Client: A phenylalanine on a target loop sits at the heart of this site. The target is a bacterial DUF1579 domain-containing protein: MDQRCGVPKPDPARPPPPRHHREDEKMQVEQQAEHRWLMRLLGEWDSTGQCTAGPDTAEMRGRESVRALGDIWVLCEGEGEMPGGGQARMLMTLGYDPAQGCFLGSFAGSMMTHLWTYRGQLRGDTLLLDTEGPDFQGGTARYQDIIRLEGDDTRHMTSRMALPDGSWQEVMRATFRRRA

The starting design is a 93-residue minibinder: GFFTLEYFFDLLVGSIKKDPKNAKKILESTIEFVDKVLYAANGGKEYPHTISEVFEKSKDEEEFVKTLHKLPKMPAHLAKQLFEAFKLTEEAE

Predicted starting complex, target first:
């Protein structure tokens, strides 16, 4: 038994509704809680960072601007001091894909040619981003970038490298404070 | 993210050039980290020579790079940057 209602016939004397209006509604992605969590990163930040393994360096200062793309992505554009002088520039993208149930993203820096690609999970206010990058022997190692929000105006970033024996080694940390 | 091994030794060389008074400390902390990673990669066994021992025994950059490229298979460009860091540290002392 067919329970469908009949399709209304178009009125040939009336113009069709603007395609732009209907496509705007269909093209808008429903924002999920995970996307709203990412939107907490929006705004302007001052940062201090430090290598916690490798070169014993002075604290590196920087700044970051975070803006939204389509209410479901953040674009985090940063710049900061390098230990040997000069400035580094960086772009991090982060989003969440409900179909996969995971956060996705990337990181690129002006001082590197390796594109970091992220897959991640949120635990409370801590986002764990898994990625891969170079090792000391021409291969790849597993890394994590870890973002922890502390209220509205502070966040912490930690980077760690998986050693081949399965343990983790922290290699970098940074604190970001929202600029007034 | 912020940390990358591909450019890791650029940071080392740059840090020594910026702060030559602390070159030895910067180099030693970096070598300690690299040795830790390589030790884990070698199944928890030391390589026959440490990076510092290879530098001490090498007559020049070419020999240093070839030795580290053979074992522990360090890419040549990273080994060259390490050699530069050792030389800069010697010059600062």
């Amino acid at each position: 038994m067919d329970q469908r209602c009949g399709v209304p016939k178009p009125d040939p004397a009336r113009p069709p509704p603007p395609r732009h209006h209907r496509e705007d509604e269909k093209m808008q992605v429903e924002q999920q809680a995970e996307h709203r969590w990412l939107m907490r990163l929006l705004g302007e930040w001052d940062s201090t960072g430090q290598c916690t393994a490798g070169p014993d360096t002075a604290e590196m200062r920087g700044r970051e601007s975070v803006r939204a793309l389509g209410d479901i992505w953040v674009l985090c554009e940063g710049e900061g001091e390098m230990p040997g002088g000069g400035q580094a520039r960086m772009l991090m993208t982060l989003g969440y894909d409900p179909a996969q149930g995971c956060f996705l993203g990337s990181f690129a820096g002006s001082m590197m040619t390796h594109l970091w690609t992220y897959r991640g999970q949120l635990r409370g206010d801590t986002l764990l981003l898994d990625t891969e990058g170079p090792d000391f022997q021409g291969g790849t190692a597993r890394y994590q970038d870890i973002i922890r929000l502390e209220g509205d105006d502070t966040r912490h970033m930690t980077s760690r490298m998986a050693l081949p024996d399965g343990s983790w080694q922290e290699v970098m940390r940074a604190t970001f404070r929202r600029r007034a | 993210g912020f940390f990358t091994l591909e450019y890791f030794f650029d940071l080392l060389v740059g840090s020594i050039k910026k702060d030559p008074k602390n070159a030895k400390k910067i180099l030693e902390s970096t070598i300690e980290f690299v040795d830790k990673v390589l030790y884990a990669a070698n199944g928890g066994k030391e390589y026959p020579h440490t990076i510092s021992e290879v530098f001490e025994k090498s007559k020049d950059e070419e020999e240093f790079v070839k030795t580290l490229h053979k074992l522990p298979k360090m890419p040549a460009h990273l080994a060259k940057q390490l050699f530069e860091a050792f030389k800069l540290t010697e010059e600062a002392e």

Consultant: That residue is the target's F136, which the binder's first two helices both touch. All structures and binding effects here are computed, not measured. We compare each variant with the template, the best design so far.

Client: The binder's loop residue K73 only grazes target F136, Q137 and G138. Does K73→N disrupt association?

Consultant: Yes, association is predicted to be disrupted. The asparagine hydrogen-bonds to the target's Q137 backbone, but contacts with target G54 and P55 are lost elsewhere, which may outweigh that bond.

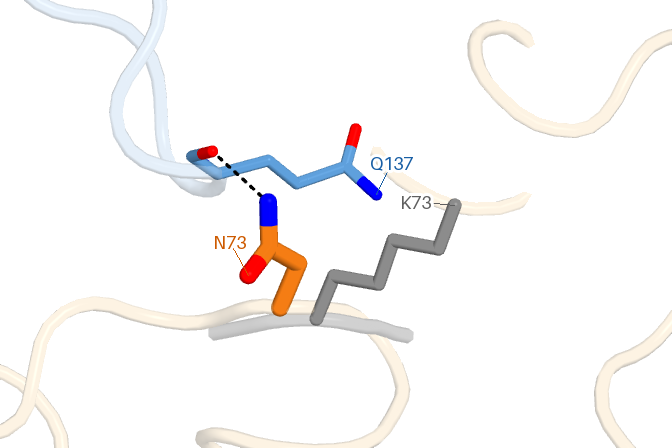
K73→N beside target Q137, with the old side chain gray, the new one orange and target residues blue. These views use one predicted model apiece and draw its polar contacts as dashes; some don't hold up in repeat predictions, and the text doesn't count them.

Client: I claim that K73→A, trimming that same lysine, binds about as well as the template. True or false?

Consultant: False; it is predicted to bind worse. Alanine grazes the same residues, while binder T30 leaves target P55. Since both replacements lose, lysine's length or charge may matter.

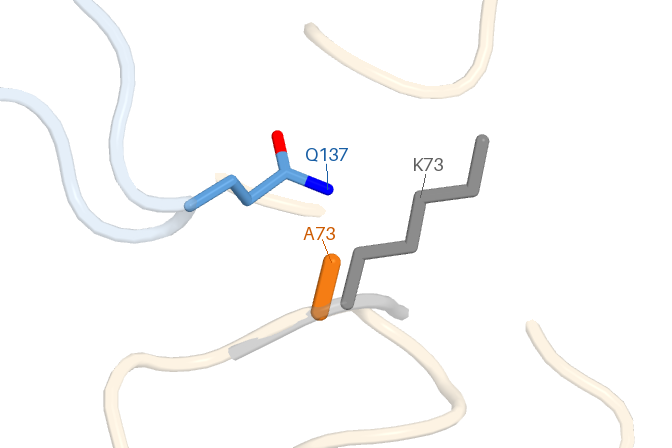
K73→A beside target Q137.

Client: A40, in binder helix 2, rests against target D165. Predict the effect of A40→L on complex formation.

Consultant: Complex formation is predicted to be favoured, and this becomes the template. Leucine reaches target L163 and P164 as well as D165, while binder V37 gives up L163. The larger side chain probably covers this mostly nonpolar patch better.

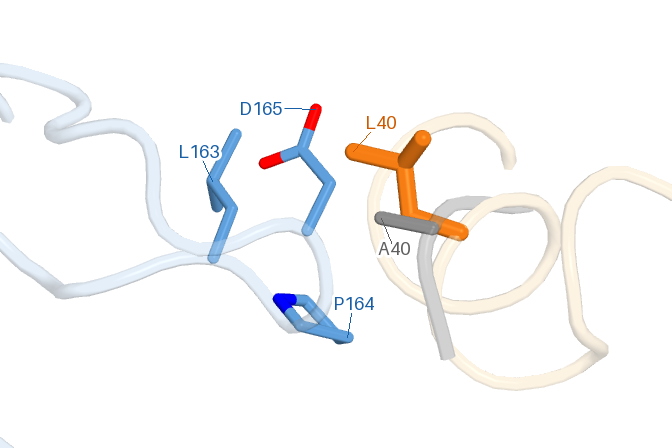
A40→L with target L163, P164 and D165.

Client: Y7, in binder helix 1, lies against target M111. What does Y7→E do to affinity?

Consultant: It lowers predicted affinity sharply. Glutamate still touches M111, but a charge is probably a poor substitute for a ring among the target's methionines.

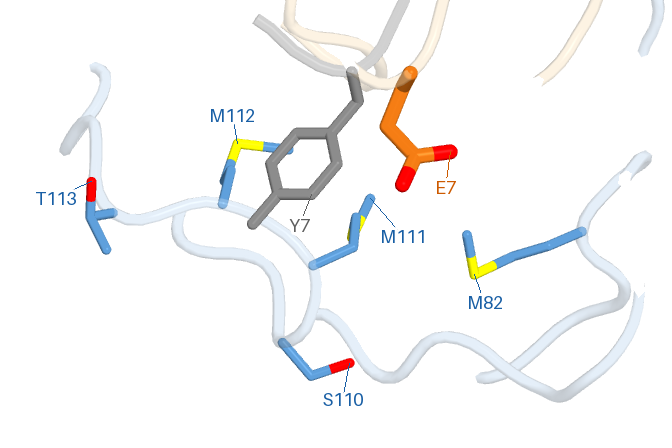
Y7→E with target M82, M111 and M112.

Client: F33, in binder helix 2, contacts target A53, G54, F136 and Q169. Does F33→Y disrupt association?

Consultant: Yes, severely, according to the prediction. The variant has no reliable placement on the target, so its contacts are unknown. The added hydroxyl may lack room or a hydrogen-bond partner.

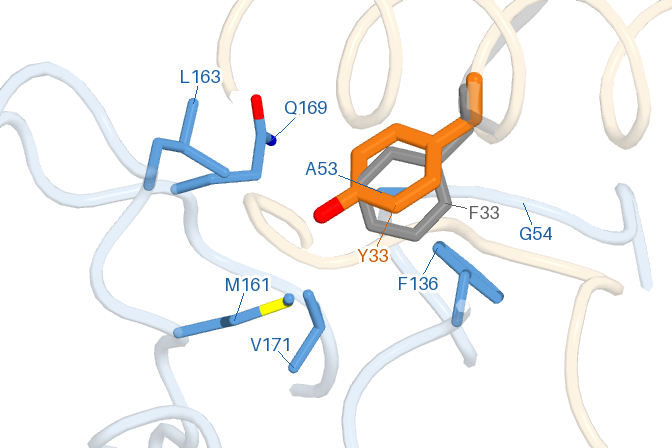
F33→Y laid onto the template's pose, with target A53, G54, F136 and Q169.

Client: V34, next along that helix, touches target F136. True or false: V34→I and the template bind about equally?

Consultant: True, as modelled, so valine stays. Isoleucine also meets F136, suggesting that the extra carbon is tolerated but adds little.

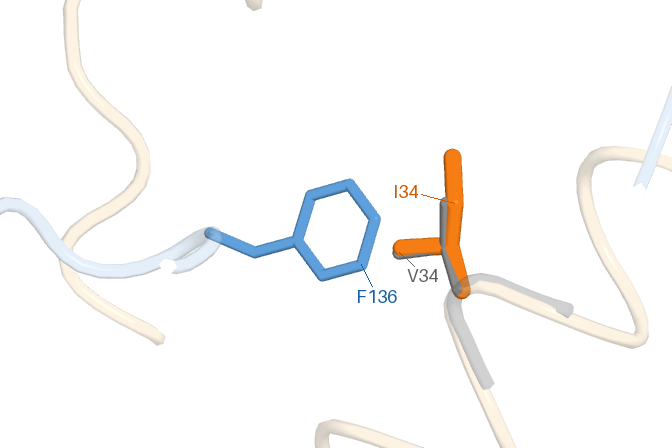
V34→I beside target F136.

Client: Back to binder Y7, which lies on target M111. What do you predict for complex formation with Y7→K?

Consultant: It is predicted to be strongly disfavoured. Lysine finds no lasting partner, and binder K25 loses its salt bridge to target D56. With either charge faring badly, this position probably needs a hydrophobic surface.

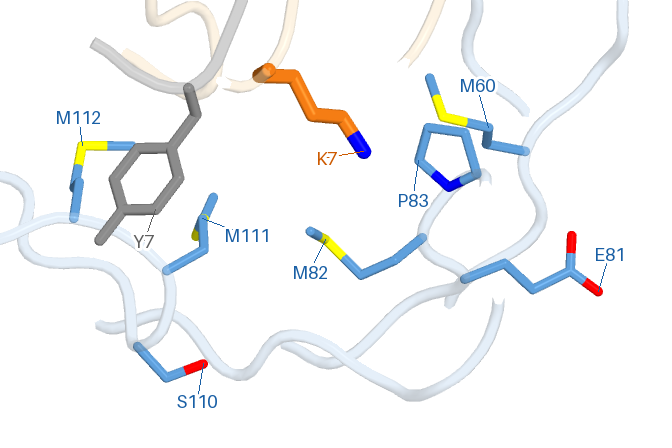
Y7→K with target M60, M82, M111 and M112.

Client: T30, in binder helix 2, sits against target G54 and P55. How does T30→V affect affinity?

Consultant: Predicted affinity holds steady, and threonine stays. Valine keeps only the P55 contact, so the hydroxyl seems dispensable.

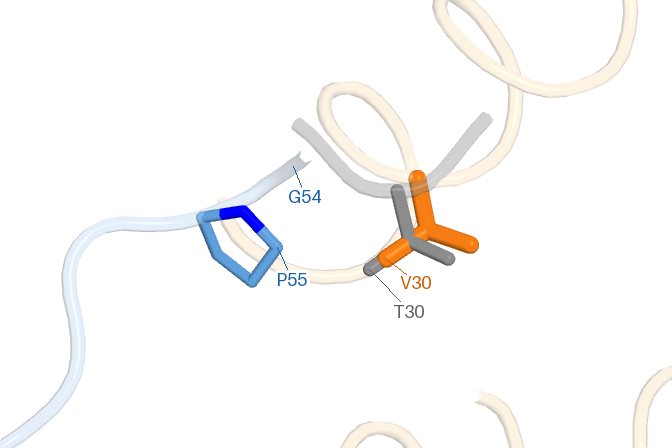
T30→V with target G54 and P55.

Client: L5 begins binder helix 1 and touches target P134, D135, F136 and M161. Does L5→P disrupt association?

Consultant: No, association is predicted to be greatly promoted, and the edit joins the template. Proline gives up M161 but keeps the rest, and binder T4 now reaches target P134. Proline often suits the start of a helix, and its rigidity may hold this segment against the target loop.

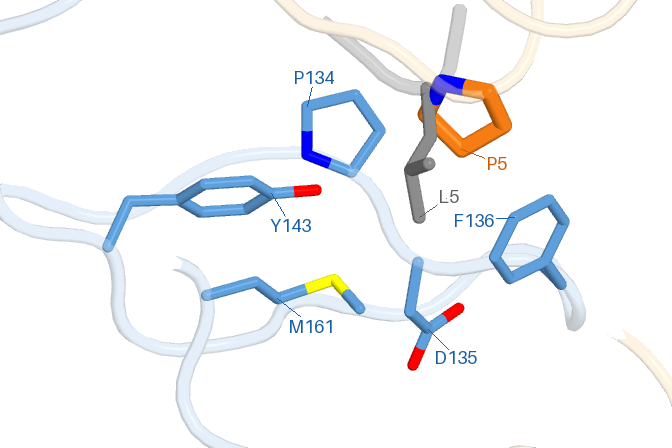
L5→P with target P134, D135, F136 and M161.

Client: F9, further into that helix, leans on target F136. Suppose I say F9→P binds about as well as the template. True or false?

Consultant: False; it is expected to bind worse. This proline makes no stable target contact. It removes an aromatic partner for F136 and probably strains the helix, having no backbone hydrogen to donate.

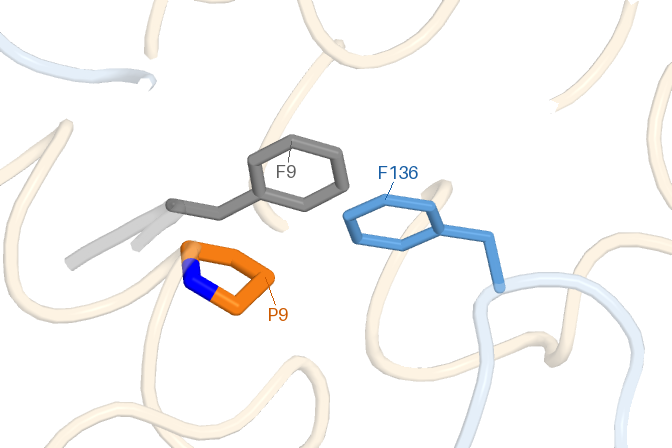
F9→P beside target F136.

Client: F2, in the binder's opening loop, contacts target M90, M111 and M172. Predict how F2→G affects complex formation.

Consultant: It is predicted to be favoured, so the edit is carried forward. Glycine only brushes the target, but binder F3 gains target A53, and binder Y7 shifts from target P83 and M172 to M111 and M112. Less bulk or more backbone freedom may let these neighbours settle.

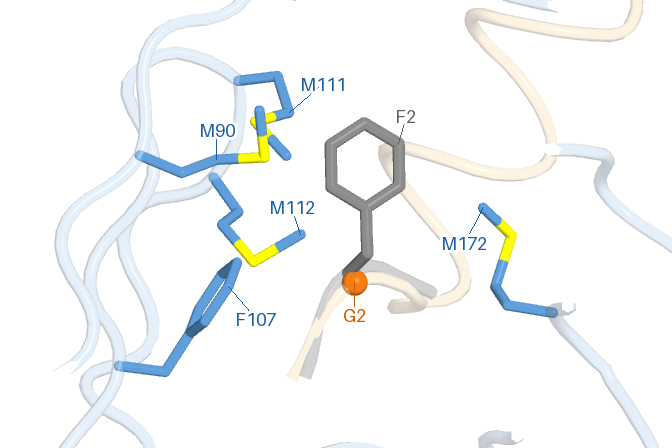
F2→G with target M90, F107, M111, M112 and M172.

Client: T4, in the same loop, nestles against target M112, W116 and P134. What does T4→L do to affinity?

Consultant: It lowers computed affinity. Leucine adds target H114, but binder G1 loses its hydrogen bond to target W116, and binder F3 leaves target C51 and A53. The extra bulk may displace the binder's tip.

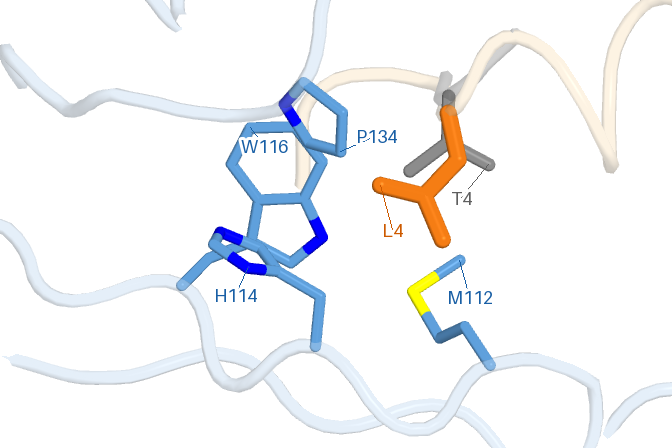
T4→L with target M112, H114, W116 and P134.

Client: M74, in a binder loop, hardly reaches target F136. Does M74→D disrupt association?

Consultant: Yes, a large disruption is predicted. Aspartate has no persistent target contact, and the contacts alone don't explain so large an effect. Methionine may support the binder's own fold.

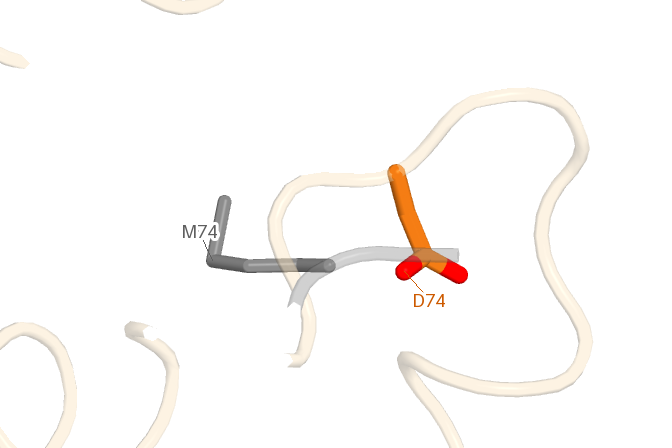
M74→D, with the old binder laid onto the new pose and no target residue near enough to draw.

Client: S15, in binder helix 1, skims target T57 and P83. My claim is that S15→K and the template bind about equally. True or false?

Consultant: False; modelled binding is worse, although lysine hydrogen-bonds to the target's P55 backbone. The contacts offer no clear reason.

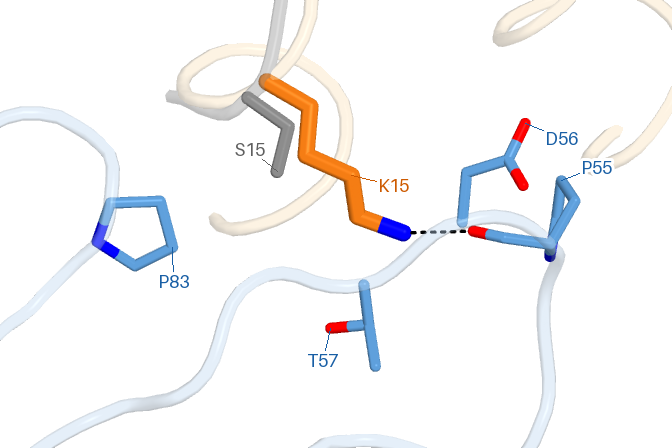
S15→K with target P55, D56, T57 and P83.

Client: Binder Y7 now rests on target M111 and M112. What is the forecast for complex formation with Y7→F?

Consultant: It is predicted to be essentially unaffected, so tyrosine stays. Phenylalanine keeps both contacts and adds target M82. Alongside the charged variants, this suggests that the ring matters more than the hydroxyl.

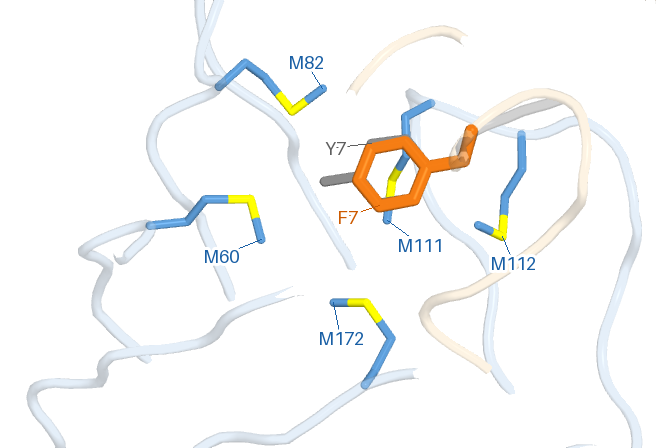
Y7→F with target M82, M111 and M112.

Client: Binder P5 lies against target P134, D135 and F136. What does P5→A do to affinity?

Consultant: It greatly lowers predicted affinity. Alanine retains only F136. Both leucine and alanine fall well short of proline, which points to the ring's shape and rigidity rather than simply a smaller size.

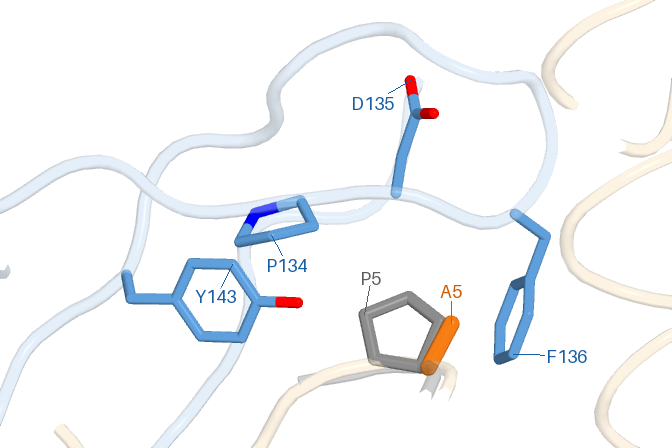
P5→A with target P134, D135, F136 and Y143.

Client: Which design comes out best overall?

Consultant: The one carrying F2→G/L5→P/A40→L, which has a confidently modelled interface and is predicted to bind far better than the start: GGFTPEYFFDLLVGSIKKDPKNAKKILESTIEFVDKVLYLANGGKEYPHTISEVFEKSKDEEEFVKTLHKLPKMPAHLAKQLFEAFKLTEEAE

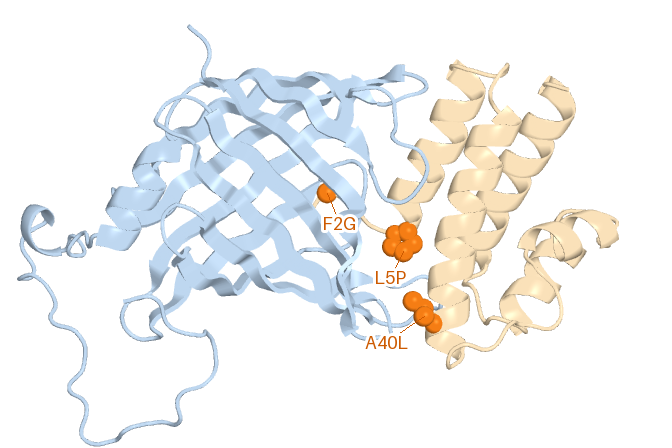
The final complex, with the target pale blue, the binder pale orange and side chains that differ from the start as orange spheres.

Client: So what does this target want from a binder?

Consultant: The predictions favour a nonpolar collar around target F136, formed by binder P5, F8, F9, F33, V34, V37 and L78. Within it, they prefer proline at 5 and phenylalanine at 9 and 33, while 34 accepts valine or isoleucine. They also favour an uncharged aromatic ring at 7 against the target's methionines, and leucine at 40 beside target L163 and P164.

At the binder's tip, they prefer glycine at 2 and threonine at 4. There the backbone of binder G1 hydrogen-bonds to target W116, Y118 and D145, and binder F3 fills a largely hydrophobic patch, though no variant tests those two positions. Binder K73 and M74 are worth keeping despite their light contact.

The predictions argue against charge at 7, tyrosine at 33, proline at 9, leucine at 4, lysine at 15 and aspartate at 74, even where the new side chain gains a contact.